# Changes to an antibody Fv directed at Immunity protein 41

The target was Immunity protein 41 from Herbaspirillum.

Target sequence: MDICSANLYRNLPGSQDWEGSFYERLVEYGVWDDAEFWKLHSDLIHIAQAIDSDTIEREIALAVMRLYIKISSLISAHFRPNDIYSIEDLSELQISARKERLDLAVIGVFSGEILGEERFDLRNPLL

Starting Fv, with VH and VL each numbered sequentially: VH: EVQLVESGGGLVKPGGSLRLSCAASGFTFSLFWMHWVRQTPEKRLEWVATIQRSGTKIYFPDSVKGRFTISRDNAKNSLYLQMNSLRAEDTAVYYCARWGRSQESEDPSHKEVWGQGTTVTVSS VL: DIVMTQTPLSLSVTPGQPASISCKSSQRVLDSMMNYQLNWYLQKPGQSPQLLIYYASERSSGVPDRFSGSGSGTDFTLKISRVEAEDVGVYYCMQLYEVPLTFGGGTKVEIK

Backbone model:
Amino acid sequence: MDICSANLYRNLPGSQDWEGSFYERLVEYGVWDDAEFWKLHSDLIHIAQAIDSDTIEREIALAVMRLYIKISSLISAHFRPNDIYSIEDLSELQISARKERLDLAVIGVFSGEILGEERFDLRNPLL
Amino acid sequence: EVQLVESGGGLVKPGGSLRLSCAASGFTFSLFWMHWVRQTPEKRLEWVATIQRSGTKIYFPDSVKGRFTISRDNAKNSLYLQMNSLRAEDTAVYYCARWGRSQESEDPSHKEVWGQGTTVTVSS
Amino acid sequence: DIVMTQTPLSLSVTPGQPASISCKSSQRVLDSMMNYQLNWYLQKPGQSPQLLIYYASERSSGVPDRFSGSGSGTDFTLKISRVEAEDVGVYYCMQLYEVPLTFGGGTKVEIK
Repeated sequence: MDICSANLYRNLPGSQDWEGSFYERLVEYGVWDDAEFWKLHSDLIHIAQAIDSDTIEREIALAVMRLYIKISSLISAHFRPNDIYSIEDLSELQISARKERLDLAVIGVFSGEILGEERFDLRNPLL
Repeated sequence: EVQLVESGGGLVKPGGSLRLSCAASGFTFSLFWMHWVRQTPEKRLEWVATIQRSGTKIYFPDSVKGRFTISRDNAKNSLYLQMNSLRAEDTAVYYCARWGRSQESEDPSHKEVWGQGTTVTVSS
Repeated sequence: DIVMTQTPLSLSVTPGQPASISCKSSQRVLDSMMNYQLNWYLQKPGQSPQLLIYYASERSSGVPDRFSGSGSGTDFTLKISRVEAEDVGVYYCMQLYEVPLTFGGGTKVEIK
């Protein structure tokens, strides 16, 4: 088991450590927990850096995509006018900035291309 | 041991007011969205109100909008429904409920929970 | 508003036999992530409603596997493969896709 993937797998429902994860707080309470978000983001960046071939294990690819789809669904629900779900205490710009960081990290897992933190106003404090 | 206990129901004349309370225990109340749902004498279920964790977003159906208000006191683990300008069609058992968008948690303390209800009768 | 139509209004079932309840929504309740925002509830006599099924087909924790939900588009079905005495009560569907949240009219299940 790769140590840099623990926060990724923690966020999937069914994990023993799911309570308190970024996704659990987002889906269950509408809370964007930045501390947990950056742990997840760090795992994605480290996974992208650790892949030294043009292939990716199906298990890792599936975990990344399942979580990305789940998070993206909640962001979409937030912006849908009549949806009862919303992400509390963040502006639309703040959500969009965080979505950018997630999107580029996920793409980086598959492409191997990772932008340096200096390229962003919203930076991961763990990197 | 998650519990929701409603109170404040009773008999009231049309045009009157009532304030319902819901006392929460056995979970971290301030983390959960809270809801009111009513059940009519015909056994129909009707959603009445939703309030988010901080109380900044509140939702009502048109049937009660402008007449009902929902509030919460997270320090007292309490949810409230103020009902004004009551009508005969507001006669129902009123439940408070805790539910989320999904039930993906395996922790029993995160399951959807309903109270036992409090009866409101609006009659001349 | 999304209207939820349940059929039948009532159902009498011999113990051990299957039961099937229909719920039709007046519009699709599929969110952008391909999840149907459709719950099923059971209200046993003298009790509050309890969640059985979420996302149209996922059993809530502790719900026996004789309960199954299915559906696509606007047509949803709750099935009980072998009805037991503790399954008696009123079944409701509810959509959570958009405000106002709306329930079906209920289906009473009895043992004959």

Every structure and outcome here came from a computer prediction of the interface, and none from a laboratory measurement.

Trial 1. We begin with VH F32I and VL S32W, which left predicted binding about the same. VH Ile32 rested against the target's Tyr29, as the phenylalanine had. VL Ser32 had only grazed target Ser73 and Ser76, whereas the tryptophan lay against both and reached Ser72. Covering more of this polar surface brought the pair no net benefit, and the starting design stayed.

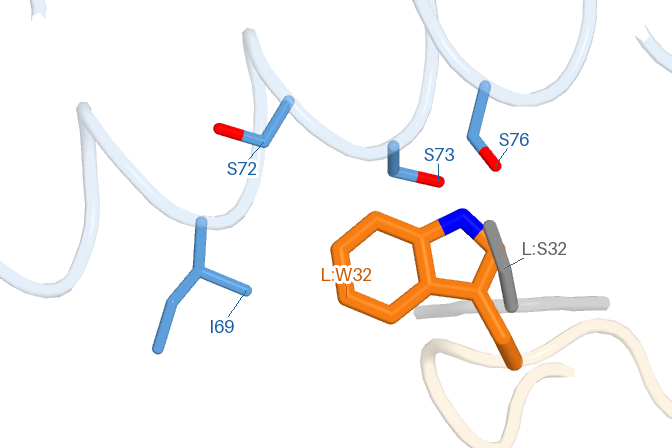
VL S32W beside target Ser72, Ser73 and Ser76, with the old side chain gray, the new one orange and target residues blue. Only one of the repeated predictions is pictured each time, with dashes for its possible hydrogen bonds; the text counts only contacts that most of the models share.

Trial 2. With VL M33A and VL N35D, predicted binding was far stronger. VL Met33 had stretched across the target's Ile69, Lys70 and Ser73. The alanine still touched Lys70, and its backbone now hydrogen-bonded to Ser73. VL Asn35 had lacked a steady partner, but the aspartate formed a salt bridge with target Lys70. Less bulk and a complementary charge may have let this loop settle against the helix, though their contributions could not be separated. Both changes were carried forward.

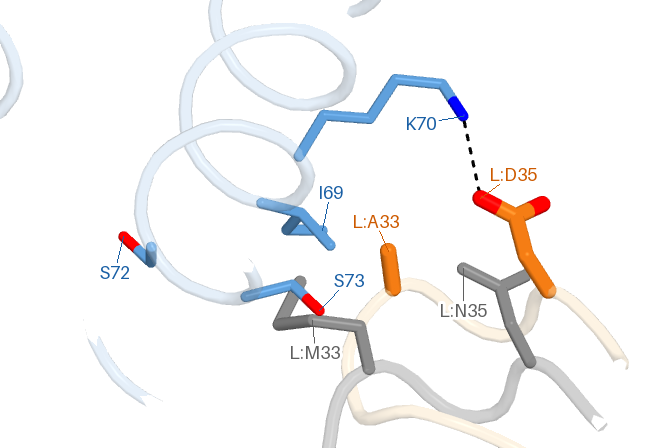
VL M33A and VL N35D with target Ile69, Lys70 and Ser73.

Trial 3. Next came VH Q52S and VH W99I, which ranked about level with the best design so far. VH Gln52 had hydrogen-bonded to the target's Ser86 and leaned on Glu88; the shorter serine bonded to Glu88 instead. Neither side chain at VH position 99 made lasting contact with the target. One polar contact may simply have replaced another, and neither change was kept.

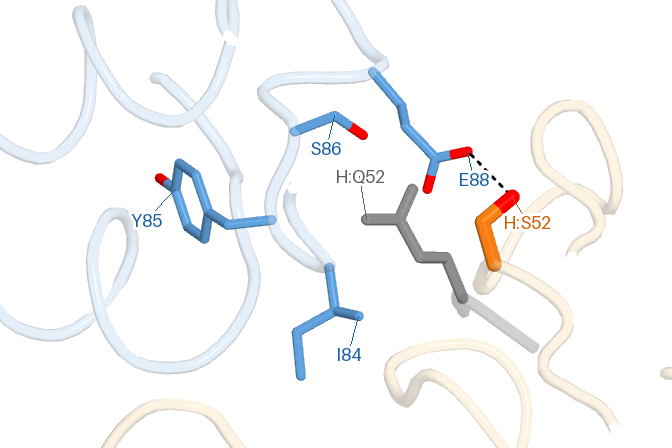
VH Q52S near target Ser86 and Glu88.

Trial 4. VL S32A together with VL Y97E was predicted to impair binding. The alanine still touched the target's Ser73 but lacked the hydroxyl that had hydrogen-bonded to it. VL Glu97 kept the backbone bond to target Arg80 and replaced the tyrosine's packing with a salt bridge, but it also sat near the negative charge of target Asp83. Elsewhere, VH Glu104 lost its bridge to target Lys70. These costs may together have outweighed the new charge pair, and the changes were dropped.

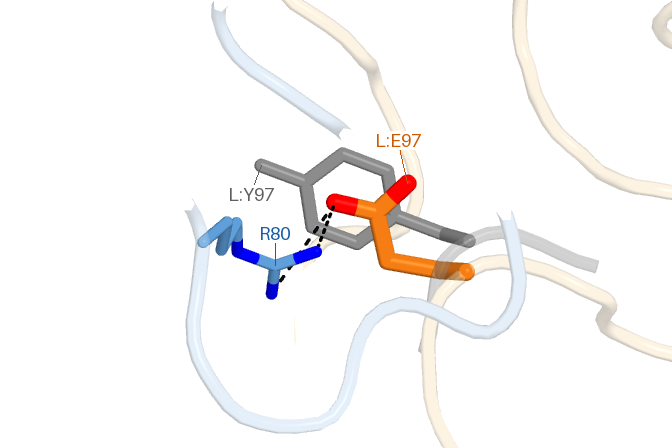
VL Y97E next to target Arg80.

Trial 5. Pairing VH T56N with VL Y97D made little difference to predicted binding. VH position 56 stayed peripheral, brushing the target's Asp89 instead of Glu88. VL Asp97 retained the backbone bond to target Arg80 and exchanged ring packing for a salt bridge. The bridge from VH Glu104 to target Lys70 disappeared again, so that loss did not always accompany a lower ranking. An acid was tolerated here, but the pair was not adopted.

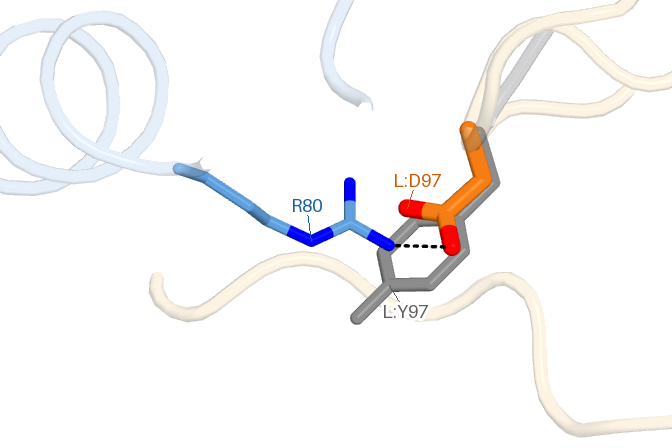
VL Y97D alongside target Arg80.

Trial 6. Predicted binding was far weaker with VL Y97P and VL V99E. The proline gave up both the packing and the backbone bond to the target's Arg80, and only skimmed Asn82, Asp83 and Ile84. VL Glu99 preserved the backbone pairing with target Asn82 but lost the valine's close fit against Asn82 and Ile84. The salt bridge from VL Glu98 to target Arg80 went too. Proline may have distorted the loop, while glutamate probably suited the nonpolar Ile84 poorly. Both were discarded.

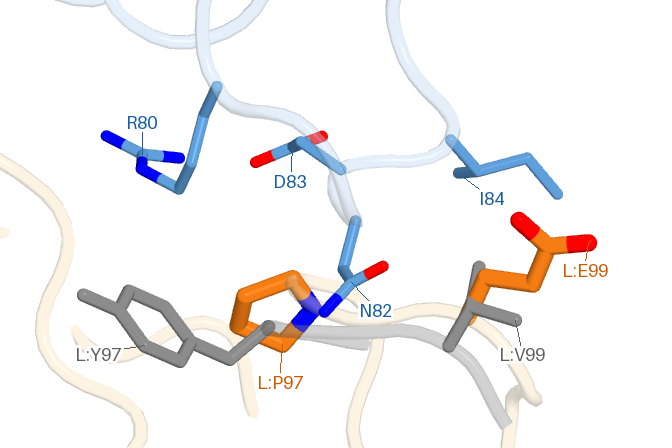
VL Y97P and VL V99E facing target Arg80, Asn82, Asp83 and Ile84.

Trial 7. VH F32S and VH S102N left the ranking essentially unchanged. Removing the ring at VH position 32 left only a glancing contact with the target's Tyr29. VH Asn102 lay against target Val27, giving up the serine's hydrogen bond to Glu28. This suggested that neither the ring nor that bond was essential, and the best design so far stood.

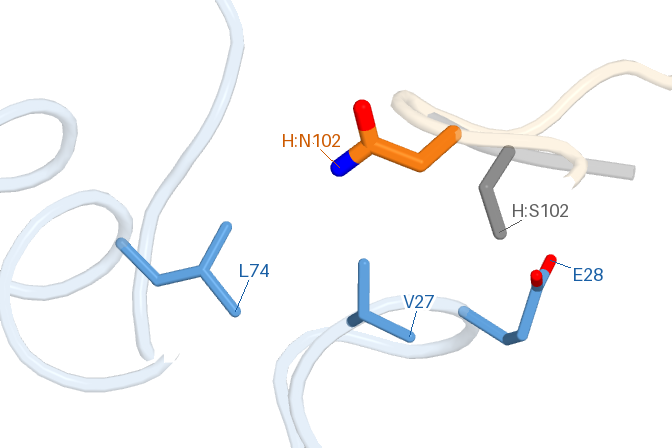
VH S102N among target Val27, Glu28 and Leu74.

Trial 8. With VH L31F and VH S102T, predicted binding held about steady. Despite its size, the phenylalanine made less contact with the target's Tyr29 than the leucine had. The threonine, which shares serine's hydroxyl, kept the hydrogen bond to target Glu28 and also engaged it through the backbone. Nearby, VH Glu104 lost its salt bridge to target Lys70. Gains and losses may have cancelled, and nothing was carried forward.

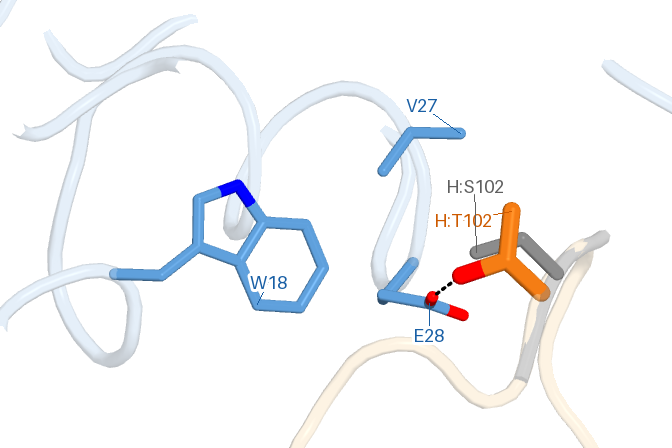
VH S102T with target Trp18, Val27 and Glu28.

Trial 9. The design bearing VH K57T and VL A33Q ranked far lower. VH position 57 only brushed the target's Ser86, before and after. VL Gln33 reached target Ile69 and Ser73, much as the original methionine had, but lost the alanine's contact with Lys70 and backbone bond to Ser73. VL Asp35 also lost its salt bridge to target Lys70. A plausible reading was that the longer side chain displaced the loop, although the change was not tested alone. Neither was kept.

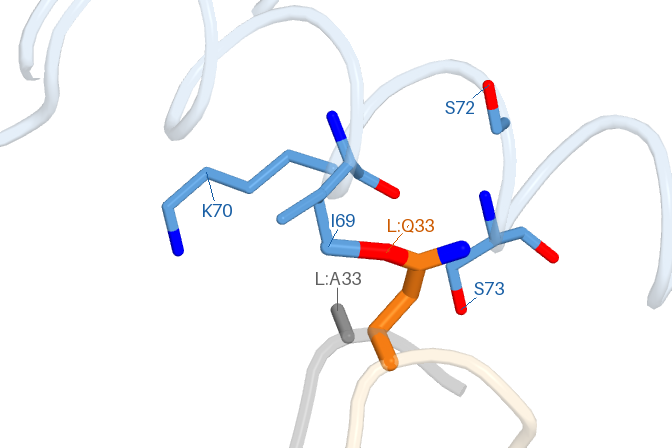
VL A33Q beside target Ile69, Lys70 and Ser73.

Trial 10. VH R53H and VH H110Y gave weaker predicted binding. VH Arg53 had touched the target's Tyr29 and Val31 and formed a salt bridge with Glu88; the shorter, mostly neutral histidine engaged only Tyr29. VH Tyr110 traded the histidine's hydrogen bonds to target Glu19 and Tyr29 for a bond to Glu24 and contact with Trp18, Glu24 and Glu28. The added aromatic surface perhaps could not make up for the lost charge pairing, and the pair was set aside.

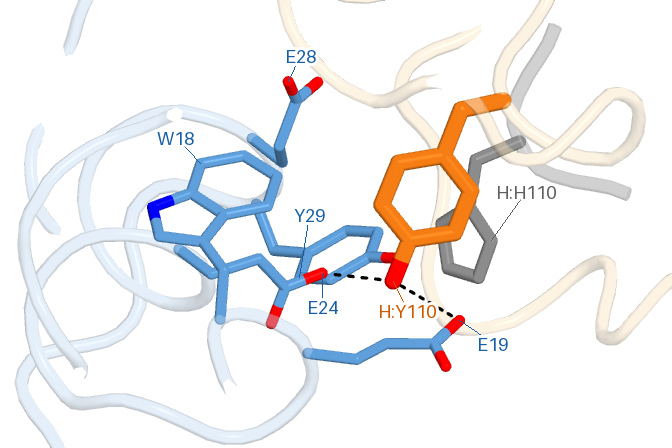
VH H110Y amid target Trp18, Glu19, Glu24, Glu28 and Tyr29.

Trial 11. VH Q52N with VH R101K was predicted to impair binding. The asparagine stayed against the target's Glu88 but no longer hydrogen-bonded to Ser86. The lysine preserved the salt bridge to target Asp83 and the contact with Tyr85, yet lost the arginine's reach to Val27 and Leu74. Since the Ser86 bond had seemed dispensable in trial 3, losing arginine's broad, flat head group was a plausible cause. The best design so far remained in place.

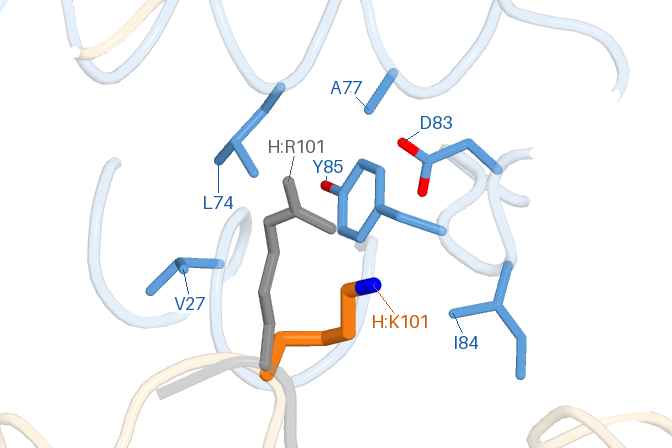
VH R101K with target Val27, Leu74, Asp83 and Tyr85.

Trial 12. VH S102N with VH H110K was predicted to improve binding. As before, the asparagine exchanged a hydrogen bond to the target's Glu28 for contact with Val27. VH His110 had hydrogen-bonded to target Glu19 and Tyr29; the lysine kept the Tyr29 bond and formed salt bridges with Glu19 and Glu24. VH S102N had been part of a neutral pair in trial 7, so a positive charge in this acidic patch was the likelier explanation, though it was not isolated. Both changes joined the best design so far.

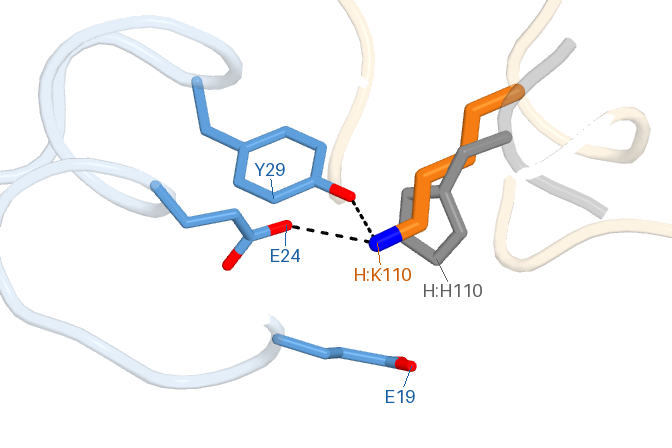
VH H110K near target Glu19, Glu24 and Tyr29.

Trial 13. Combining VH K57L and VL Y97E lowered the ranking. VH Lys57 had by now settled against the target's Ser86, which the leucine hardly reached. VL Glu97 kept the backbone bond and packing with target Arg80 and added a salt bridge, while VH Arg101 slipped off target Ile84. These contacts did not clearly explain the decline, but once more an acid facing Arg80 came with no predicted gain. Both changes were dropped.

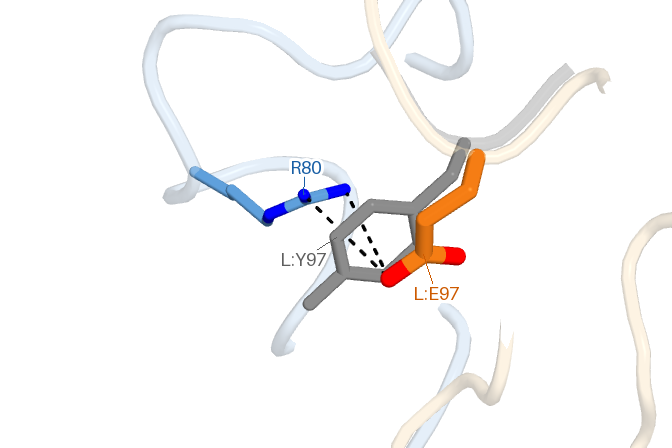
VL Y97E facing target Arg80.

Trial 14. With VH Q52I and VL A33V, predicted binding was weaker. The isoleucine still touched the target's Glu88 but had no polar group to offer Ser86. The valine met target Ile69 and Ser73 and lacked the backbone bond to Ser73, just like methionine and glutamine at that position. VH Thr50 also lost contact with target Ile84. Both changes replaced hydrogen bonding with nonpolar bulk, so either could have contributed, and neither was retained.

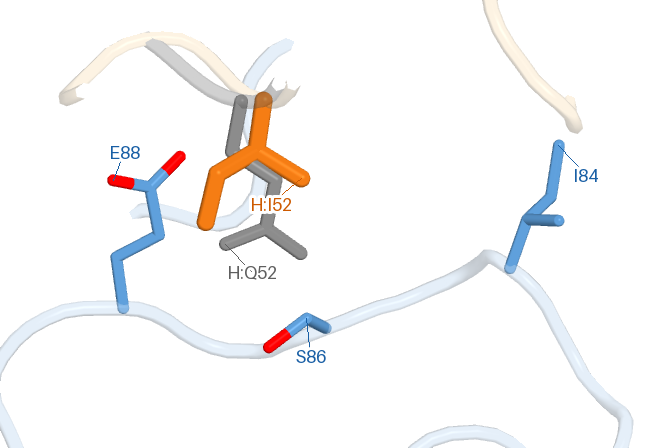
VH Q52I beside target Ile84, Ser86 and Glu88.

Trial 15. VH E106D and VL D31G ranked lower than the best design so far. VH Glu106 had made only fleeting contact with the target's Gly14, as had VL Asp31 with target Ser73, and neither replacement found a steady partner. Those small losses explained little. Hydrogen bonds to target Glu28, Tyr29 and Glu88 disappeared elsewhere, hinting at an indirect effect on loop shape. The changes went no further.

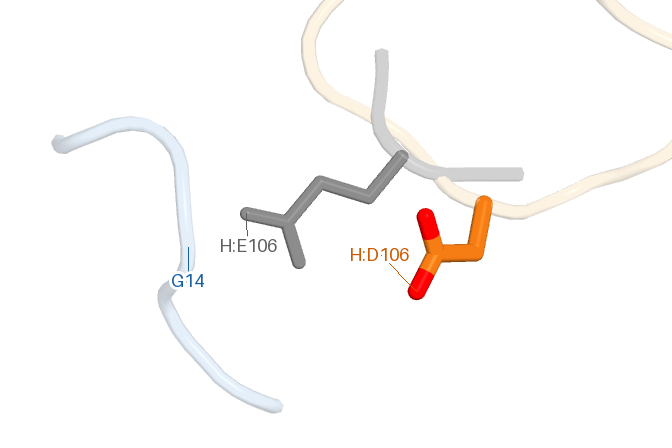
VH E106D and target Gly14.

Trial 16. VH R101K, this time with VL E98Q, weakened predicted binding. VH Arg101 had lain along the target's Asp83, Ile84 and Tyr85, whereas the lysine held only the salt bridge to Asp83, although it avoided the like charge of target Arg80. VL Gln98 gained a hydrogen bond to target Asn82 but surrendered the glutamate's salt bridge to Arg80. Both lysine trials suggested that VH position 101 needed shape as well as charge, though each included another change. The pair was discarded.

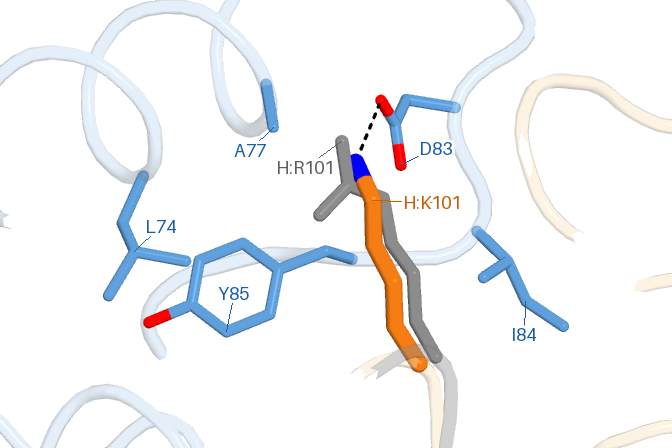
VH R101K alongside target Asp83, Ile84 and Tyr85.

Trial 17. VH W33Q and VH G100N gave stronger predicted binding. VH Trp33 had rested on the target's Ile84 and Tyr85 and hydrogen-bonded to Glu88 and the Tyr29 backbone. The smaller glutamine bonded to the Ile84 backbone instead. Where VH Gly100 had no steady contact, the asparagine hydrogen-bonded to both the side chain and backbone of target Glu28. VH Thr56 also gained a bond to target Glu88, and VH Tyr59 to the target's Asp83 backbone. This polar network may have outweighed the lost ring, and both changes were kept.

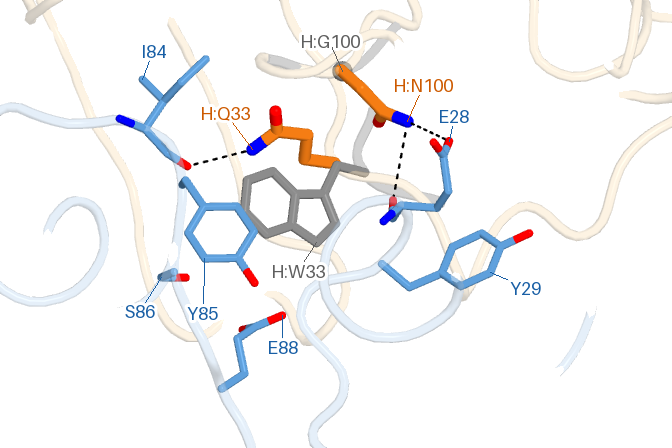
VH W33Q and VH G100N with target Glu28, Tyr29, Ile84, Tyr85 and Glu88.

That brings us to the best design overall, which carried VH W33Q, G100N, S102N and H110K, together with VL M33A and N35D. It ranked far higher than the starting design, and its interface was predicted with confidence.

Final sequence: VH: EVQLVESGGGLVKPGGSLRLSCAASGFTFSLFQMHWVRQTPEKRLEWVATIQRSGTKIYFPDSVKGRFTISRDNAKNSLYLQMNSLRAEDTAVYYCARWNRNQESEDPSKKEVWGQGTTVTVSS VL: DIVMTQTPLSLSVTPGQPASISCKSSQRVLDSAMDYQLNWYLQKPGQSPQLLIYYASERSSGVPDRFSGSGSGTDFTLKISRVEAEDVGVYYCMQLYEVPLTFGGGTKVEIK

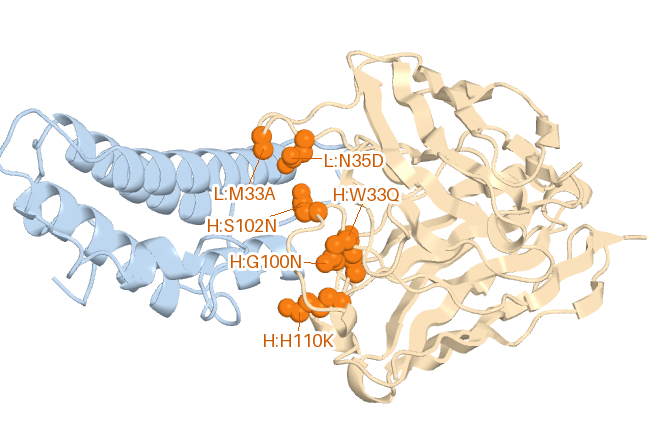
The whole final complex, with the target pale blue, the binder pale orange and side chains that differ from the start as orange spheres.

So what did this target want from a binder? The predictions favored complementary charges at particular sites: VL Asp35 facing target Lys70, VH Lys110 near target Glu24, VH Arg53 against target Glu88 and Asp89, and VL Glu98 beside target Arg80. At VH position 101 they favored arginine, which both paired with target Asp83 and lay along the neighboring loop.

They also favored a small side chain at VL position 33, leaving its backbone free to meet target Ser73, and amides at VH positions 33 and 100 that reached the target's backbone. Close packing against the target loop from Arg80 to Ile84 came from VL Tyr97, Val99 and Leu101 and from VH Thr50 and Tyr59.

Because changes came in pairs, these preferences remained inferences. With that caution, the predictions argued against enlarging VL Ala33, replacing VH Arg53 or Arg101, or combining proline at VL position 97 with glutamate at 99. They also gave no reason to trade VL Tyr97 for an acid, even though that made a salt bridge to the target.